Substitutions in a minibinder against an AraC-type ligand-binding domain

The starting design was a helical minibinder of 63 residues, set mainly by its third helix against a bacterial AraC-type transcription regulator ligand-binding domain-containing protein. All structures were computed models, and all binding outcomes were predictions drawn from them, not measurements.

Target sequence: MKSPTTVINLLADLPADSPEEVVSVLLAVPGLRVERIVSTGQASPPGFYYDQPQAEWVAVLAGSADLRFADETEPQHLVAGDAVLIAAHRRHRVDRTESPTIWLAIHFGPDGELVEAG

Starting binder: QSRYERVLRVAEEYGISEEEVKAIIENLEGAPEQYIVRSISRYNLGEDGSELAEALVDYIQNQ

Much of the binder lay along the target loop from Pro45 to Gln54. Binder Asn27 hydrogen-bonded to the backbone of target Tyr49, while binder Ala31, Pro32 and Tyr35 together covered target Pro45, Phe48 and Tyr50. Further along helix 3, binder Arg42 formed a salt bridge with target Glu56 and hydrogen bonds to target Gln52 and His92.

1. Engineered into the starting design, arginine in place of Glu29 and asparagine in place of Gln34 tightened predicted binding. Position 29, in a loop, made no lasting target contact with either side chain. The shorter amide at 34 stayed against target Glu20 and gained a hydrogen bond to it, although binder Arg38 now sat near the like charge of target Arg33. Neither substitution could be credited alone, and both were carried forward in the current lead.

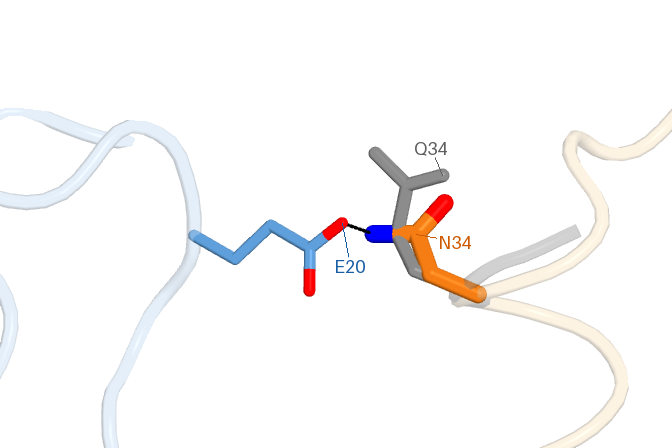
Asparagine in place of Gln34 beside target Glu20, with the old side chain gray, the new one orange and target residues blue. Dashes in these pictures mark polar contacts in a single prediction; the discussion ignores those that don't recur across predictions.

2. Predicted binding with serine in place of Ala31, asparagine in place of Tyr35 and methionine in place of Arg42 worsened sharply. The mutant could not be placed reliably on the target. It lacked both the ring that had covered target Pro45, Phe48 and Tyr50 and the charge that had paired with target Glu56, and either loss might have mattered.

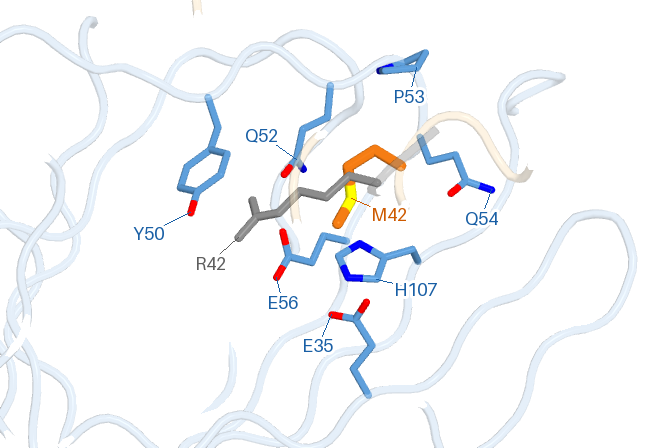
Methionine in place of Arg42, with target Tyr50, Gln52, Glu56 and His107.

3. Carrying serine in place of Asn27, the binder was predicted to attach far less firmly. In the current lead, this helix 2 asparagine hydrogen-bonded to the target's Tyr49 backbone and Arg91. The mutant had no dependable pose, perhaps because serine was too short to reach those partners.

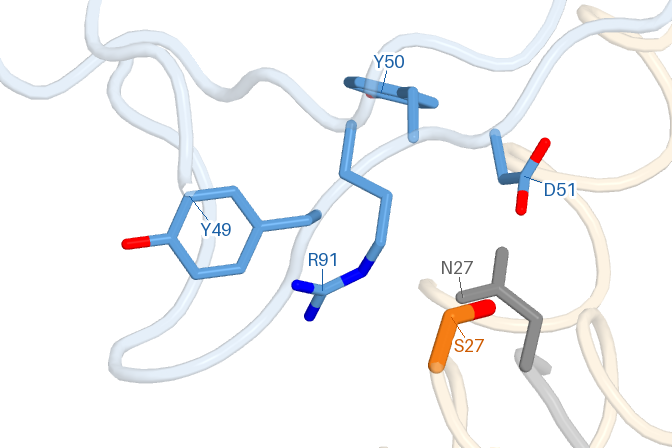
Serine in place of Asn27, with target Tyr49, Asp51 and Arg91.

4. Introduced into the current lead, arginine in place of Tyr35 greatly loosened modelled binding. No convincing complex emerged. The tyrosine had rested on target Pro45, Phe48 and Tyr50, a patch of rings that probably suited a flat aromatic face much better than a flexible, charged chain.

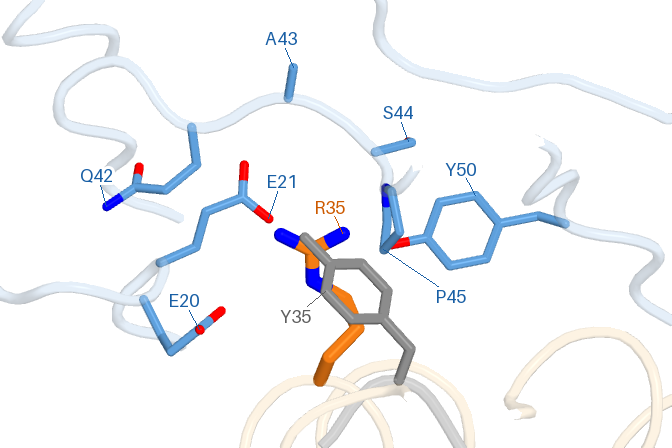
Arginine in place of Tyr35, with target Glu20, Pro45 and Tyr50.

5. Computed binding with phenylalanine in place of Leu28, histidine in place of Pro32 and leucine in place of Arg42 fell steeply. Binder Leu28 had only grazed target Phe48, and binder Pro32 had leaned on target Pro45. Leucine at 42 could supply none of arginine's polar bonds, but with three changes and an uncertain pose, the cause remained open.

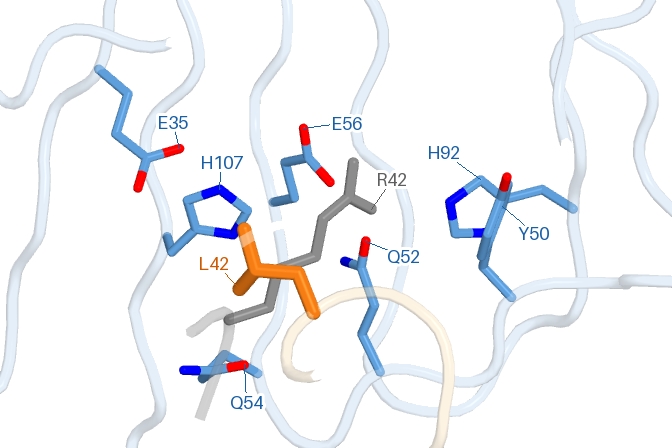
Leucine in place of Arg42, with target Gln52, Glu56 and His92.

6. With glutamine in place of Asn27, the binder was expected to hold much less firmly. Glutamine kept the bond to the target's Tyr49 backbone and touched target Asp51, but lost the bond to target Arg91. Elsewhere, binder Leu28 settled on target Phe48, and binder Tyr35 bonded to the backbone of target Ala43. These contacts did not readily explain so large a decline.

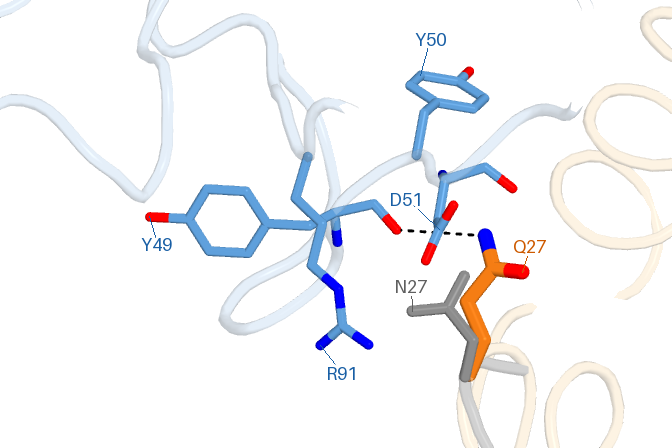
Glutamine in place of Asn27, with target Tyr49, Asp51 and Arg91.

7. Built into the current lead, aspartate in place of Asn27 and isoleucine in place of Arg42 loosened predicted binding severely. The binder's position became uncertain. Aspartate matched asparagine in size but lacked its hydrogen-bond donor, and isoleucine could not pair with target Glu56, so both polar attachments may have suffered.

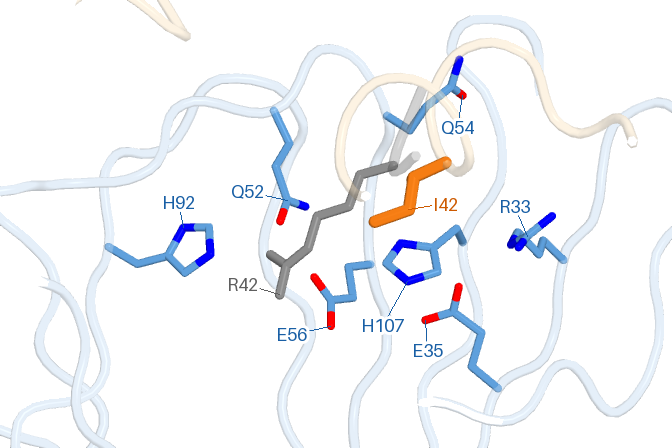
Isoleucine in place of Arg42, with target Gln52, Glu56 and His92.

8. Modelled binding with glutamine in place of Asn34 and leucine in place of Asn44 worsened greatly. Position 34 lost its hydrogen bond to target Glu20, while position 44 gave up both a bond to the target's Val29 backbone and contact with target Arg33. Binder Arg42 also lost its bond to target His92. New contacts, including binder Leu45 against target Gly31, apparently did not compensate.

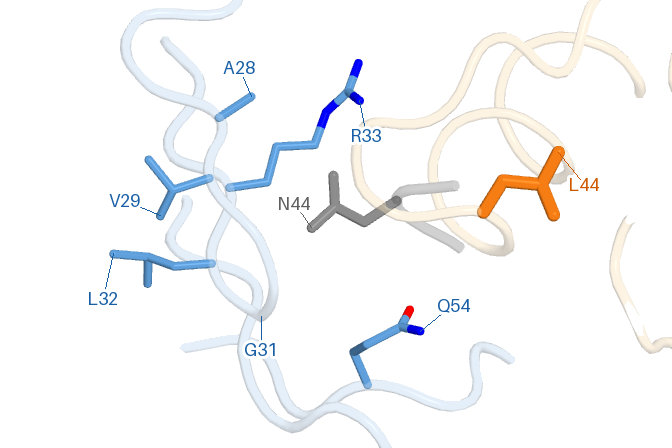
Leucine in place of Asn44, with target Val29, Gly31 and Arg33.

9. Carrying leucine in place of Arg42 and glutamate in place of Asn44, the binder was predicted to attach less firmly. Leucine still lay against target Gln52 and His107, but without the salt bridge or hydrogen bonds, and glutamate found no steady partner. Binder Arg38 also left target Tyr50. Nonpolar contact seemed an incomplete replacement for the polar network, though the two substitutions were not separated.

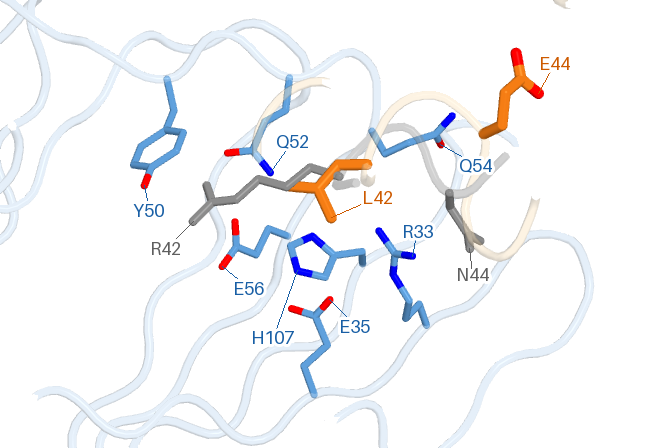
Leucine in place of Arg42 and glutamate in place of Asn44, with target Arg33, Gln52, Glu56 and His107.

10. Engineered into the current lead, phenylalanine in place of Tyr35 tightened predicted binding. The ring kept target Pro45, Phe48 and Tyr50 and added Tyr49. Binder Pro32 now reached target Phe48, and binder Arg38 no longer crowded target Arg33. Removing the hydroxyl probably let the ring seat better in this largely nonpolar patch. This mutant became the current lead.

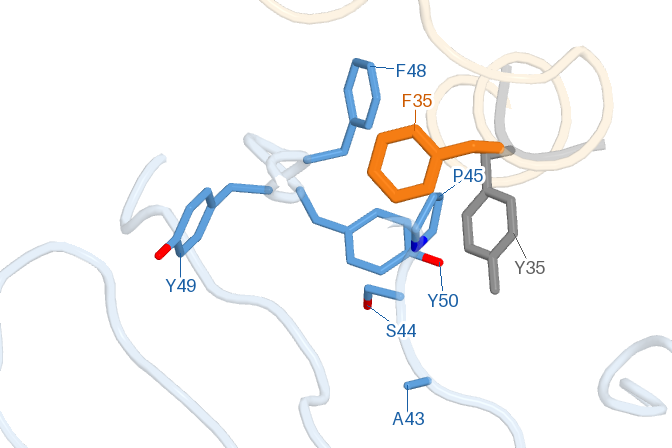
Phenylalanine in place of Tyr35, with target Pro45, Phe48, Tyr49 and Tyr50.

11. Computed binding with serine in place of Asn27 and leucine in place of Ser39 worsened sharply. No reliable pose was found. Binder Ser39 had only brushed target Tyr50, whereas binder Asn27 had bonded to the target's Tyr49 backbone. Serine at 27 had already been costly alone, so little could be learned about the leucine.

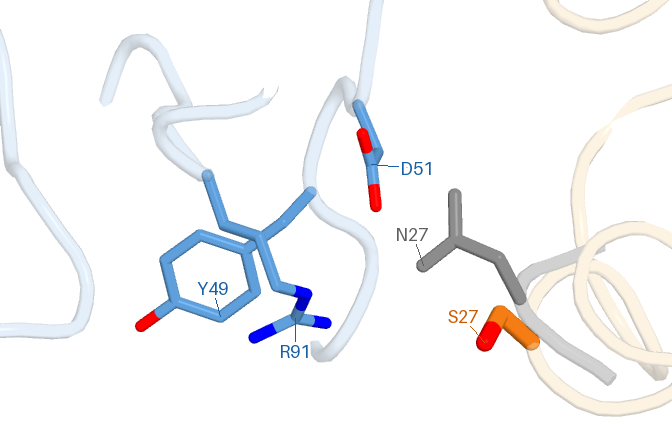
Serine in place of Asn27, overlaid on the earlier pose, with target Tyr49, Asp51 and Arg91.

12. Bearing lysine in place of Gly30, the binder was expected to attach far less firmly. The glycine had scarcely met target Phe48, so lost contact did not explain the result, and the mutant's placement was unresolved. Glycine may have allowed a loop conformation that lysine could not easily adopt.

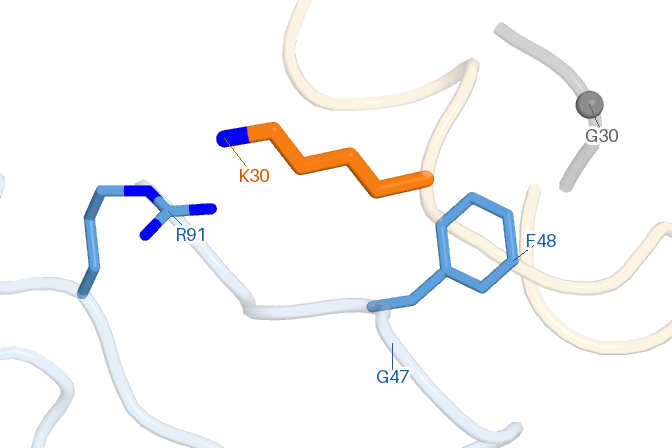
Lysine in place of Gly30, overlaid on the earlier pose, with target Gly47, Phe48 and Arg91.

13. Introduced into the current lead, glutamine in place of Asn34 roughly preserved predicted binding. Glutamine touched target Glu20 without the hydrogen bond, suggesting that this bond contributed little. That hinted at position 29 for the gain in mutant 1 and position 44 for the loss in mutant 8, although the backgrounds differed. The current lead kept Asn34.

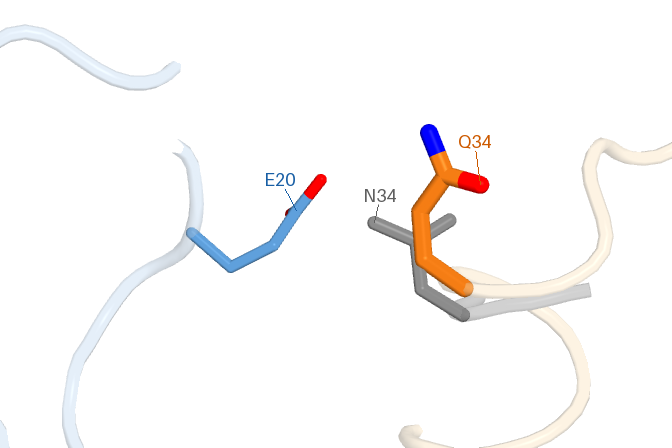
Glutamine in place of Asn34, with target Glu20.

14. Modelled binding with aspartate in place of Asn27, leucine in place of Pro32 and phenylalanine in place of Tyr43 became much weaker. The original residues had met the target at the Tyr49 backbone, at Pro45 and Phe48, and at Pro53, respectively. The mutant had no trustworthy pose. A missing amide and a less rigid loop were both plausible causes.

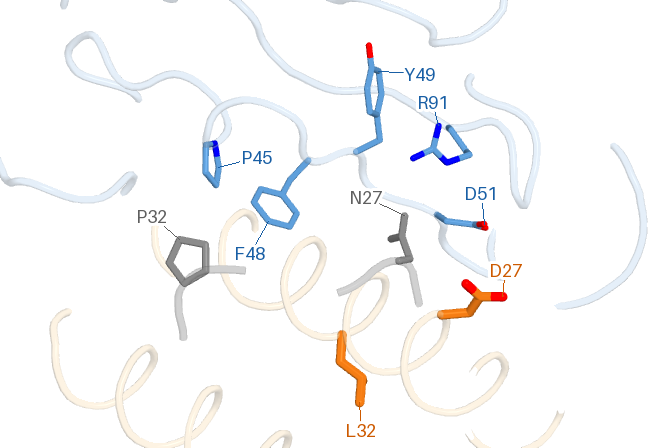
Leucine in place of Pro32 and aspartate in place of Asn27, overlaid on the earlier pose, with target Pro45, Phe48 and Tyr49.

15. Carrying leucine in place of Phe35, alanine in place of Arg38 and arginine in place of Asn44, the binder was predicted to hold far less firmly. Its placement was again doubtful. The substitutions removed the aromatic ring, eliminated a salt bridge from binder Arg38 to target Glu35, and put a positive charge where asparagine had touched target Arg33. Any of these could have contributed.

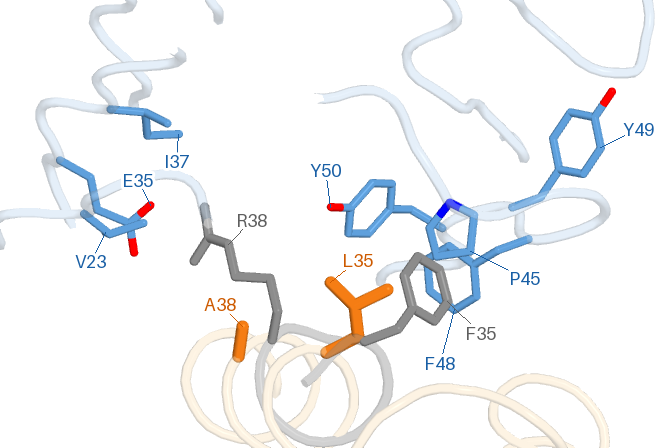
Leucine in place of Phe35 and alanine in place of Arg38, with target Val23, Glu35, Phe48 and Tyr50.

16. Built into the current lead, glutamine in place of Ser39, leucine in place of Asn44 and methionine in place of Leu45 tightened computed binding. Glutamine reached further than serine, lying against target Tyr50 and Asp51 and bonding to the latter's backbone. Position 44 lost its contact with target Arg33. Position 45, previously without a steady partner, now met target Gly31, Leu32, Arg33, Gln54 and His107, and made a backbone hydrogen bond to that arginine. The new contacts at 39 and 45 plausibly outweighed any cost at 44, though none was tested alone. All three substitutions entered the current lead.

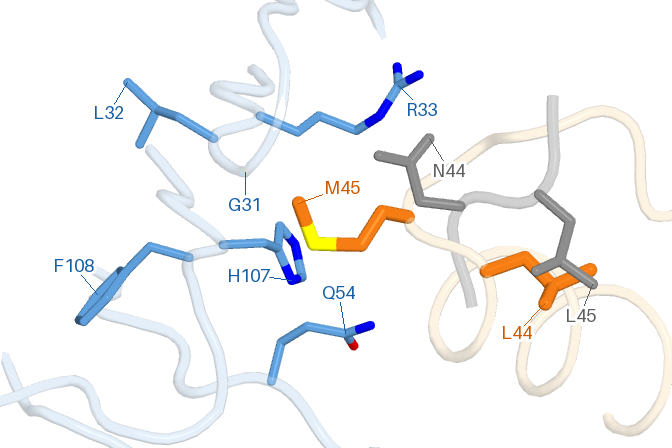
Methionine in place of Leu45 and leucine in place of Asn44, with the old binder laid onto the new pose beside target Gly31, Arg33, Gln54 and His107.

17. Predicted binding with methionine in place of Leu28, phenylalanine in place of Ala31 and tryptophan in place of Pro32 dropped steeply. No clear binding arrangement remained. Binder Leu28 had made no steady contact, but Ala31 and Pro32 had both fitted against target Phe48, where two large rings may have lacked room.

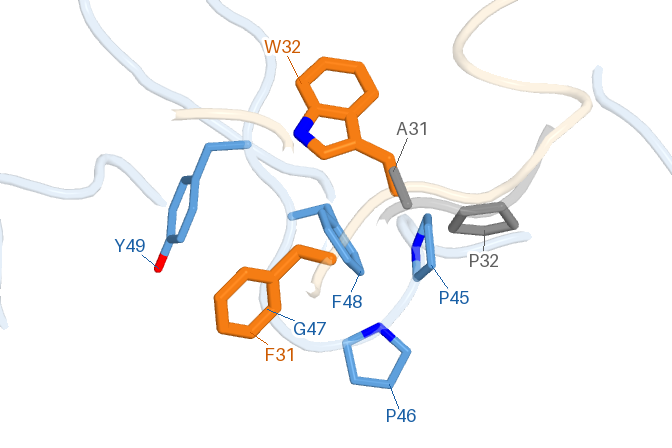
Tryptophan in place of Pro32 and phenylalanine in place of Ala31, overlaid on the earlier pose, with target Pro45 and Phe48.

18. With aspartate in place of Asn34, arginine in place of Gln39 and leucine in place of Arg42, the binder was expected to attach much less firmly. The complex could not be modelled with confidence. Aspartate may have repelled target Glu20, arginine may have disrupted the bond to the target's Asp51 backbone, and leucine could not form the salt bridge to target Glu56.

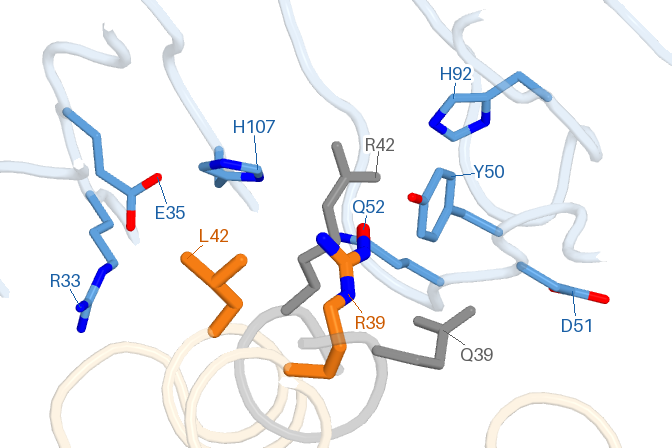
Leucine in place of Arg42 and arginine in place of Gln39, with target Tyr50, Asp51, Gln52 and His92.

19. Engineered into the current lead, lysine in place of Asn27 loosened modelled binding. Lysine exchanged the hydrogen bond to the target's Tyr49 backbone for a salt bridge with target Asp51. Binder Met45 gained contact with target Phe108 but lost its backbone bond to target Arg33. The new charge pair apparently did not make up for asparagine's fit.

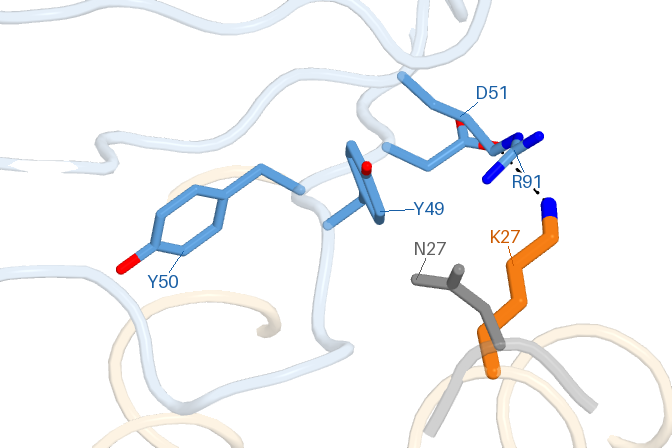
Lysine in place of Asn27, with target Tyr49, Asp51 and Arg91.

Mutant 16 was the best design overall, with a confidently modelled interface and far better predicted binding than the start. It carried Arg29, Asn34, Phe35, Gln39, Leu44 and Met45.

Final binder: QSRYERVLRVAEEYGISEEEVKAIIENLRGAPENFIVRQISRYLMGEDGSELAEALVDYIQNQ

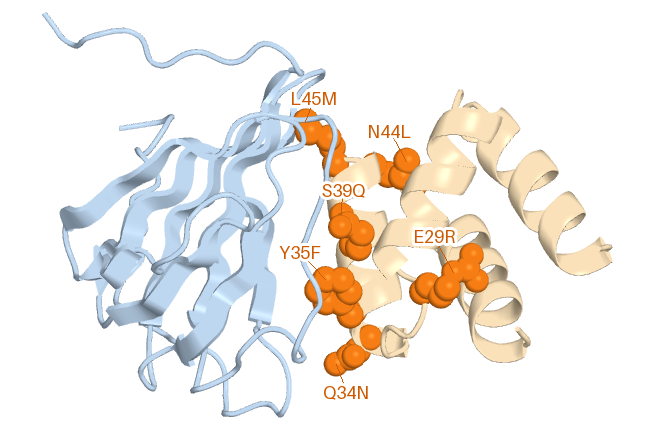
The final complex, with the target pale blue, the binder pale orange and side chains that differed from the start as orange spheres.

The predictions favored a binder that followed the target's Pro45 to Gln54 loop with both aromatic packing and hydrogen bonds to its backbone. At binder position 35, phenylalanine did better than tyrosine, and arginine did far worse. At 27, asparagine outperformed serine, glutamine and lysine, suggesting that both length and chemistry mattered. Arginine at 42 tied together target Gln52, Glu56 and His92, and every mutant lacking it fared worse, although all carried other substitutions. Glutamine at 39 and methionine at 45, favored together with leucine at 44, added contacts at target Asp51 and around target Arg33. Position 34 accepted either amide in the Phe35 background.

The predictions also favored keeping Arg38 opposite target Glu35, on indirect evidence, and keeping the binder's Gly30, Ala31 and Pro32 loop compact. They argued against adding bulk to that loop, placing a positive charge on the target's aromatic patch, or trading Arg42 for a nonpolar side chain.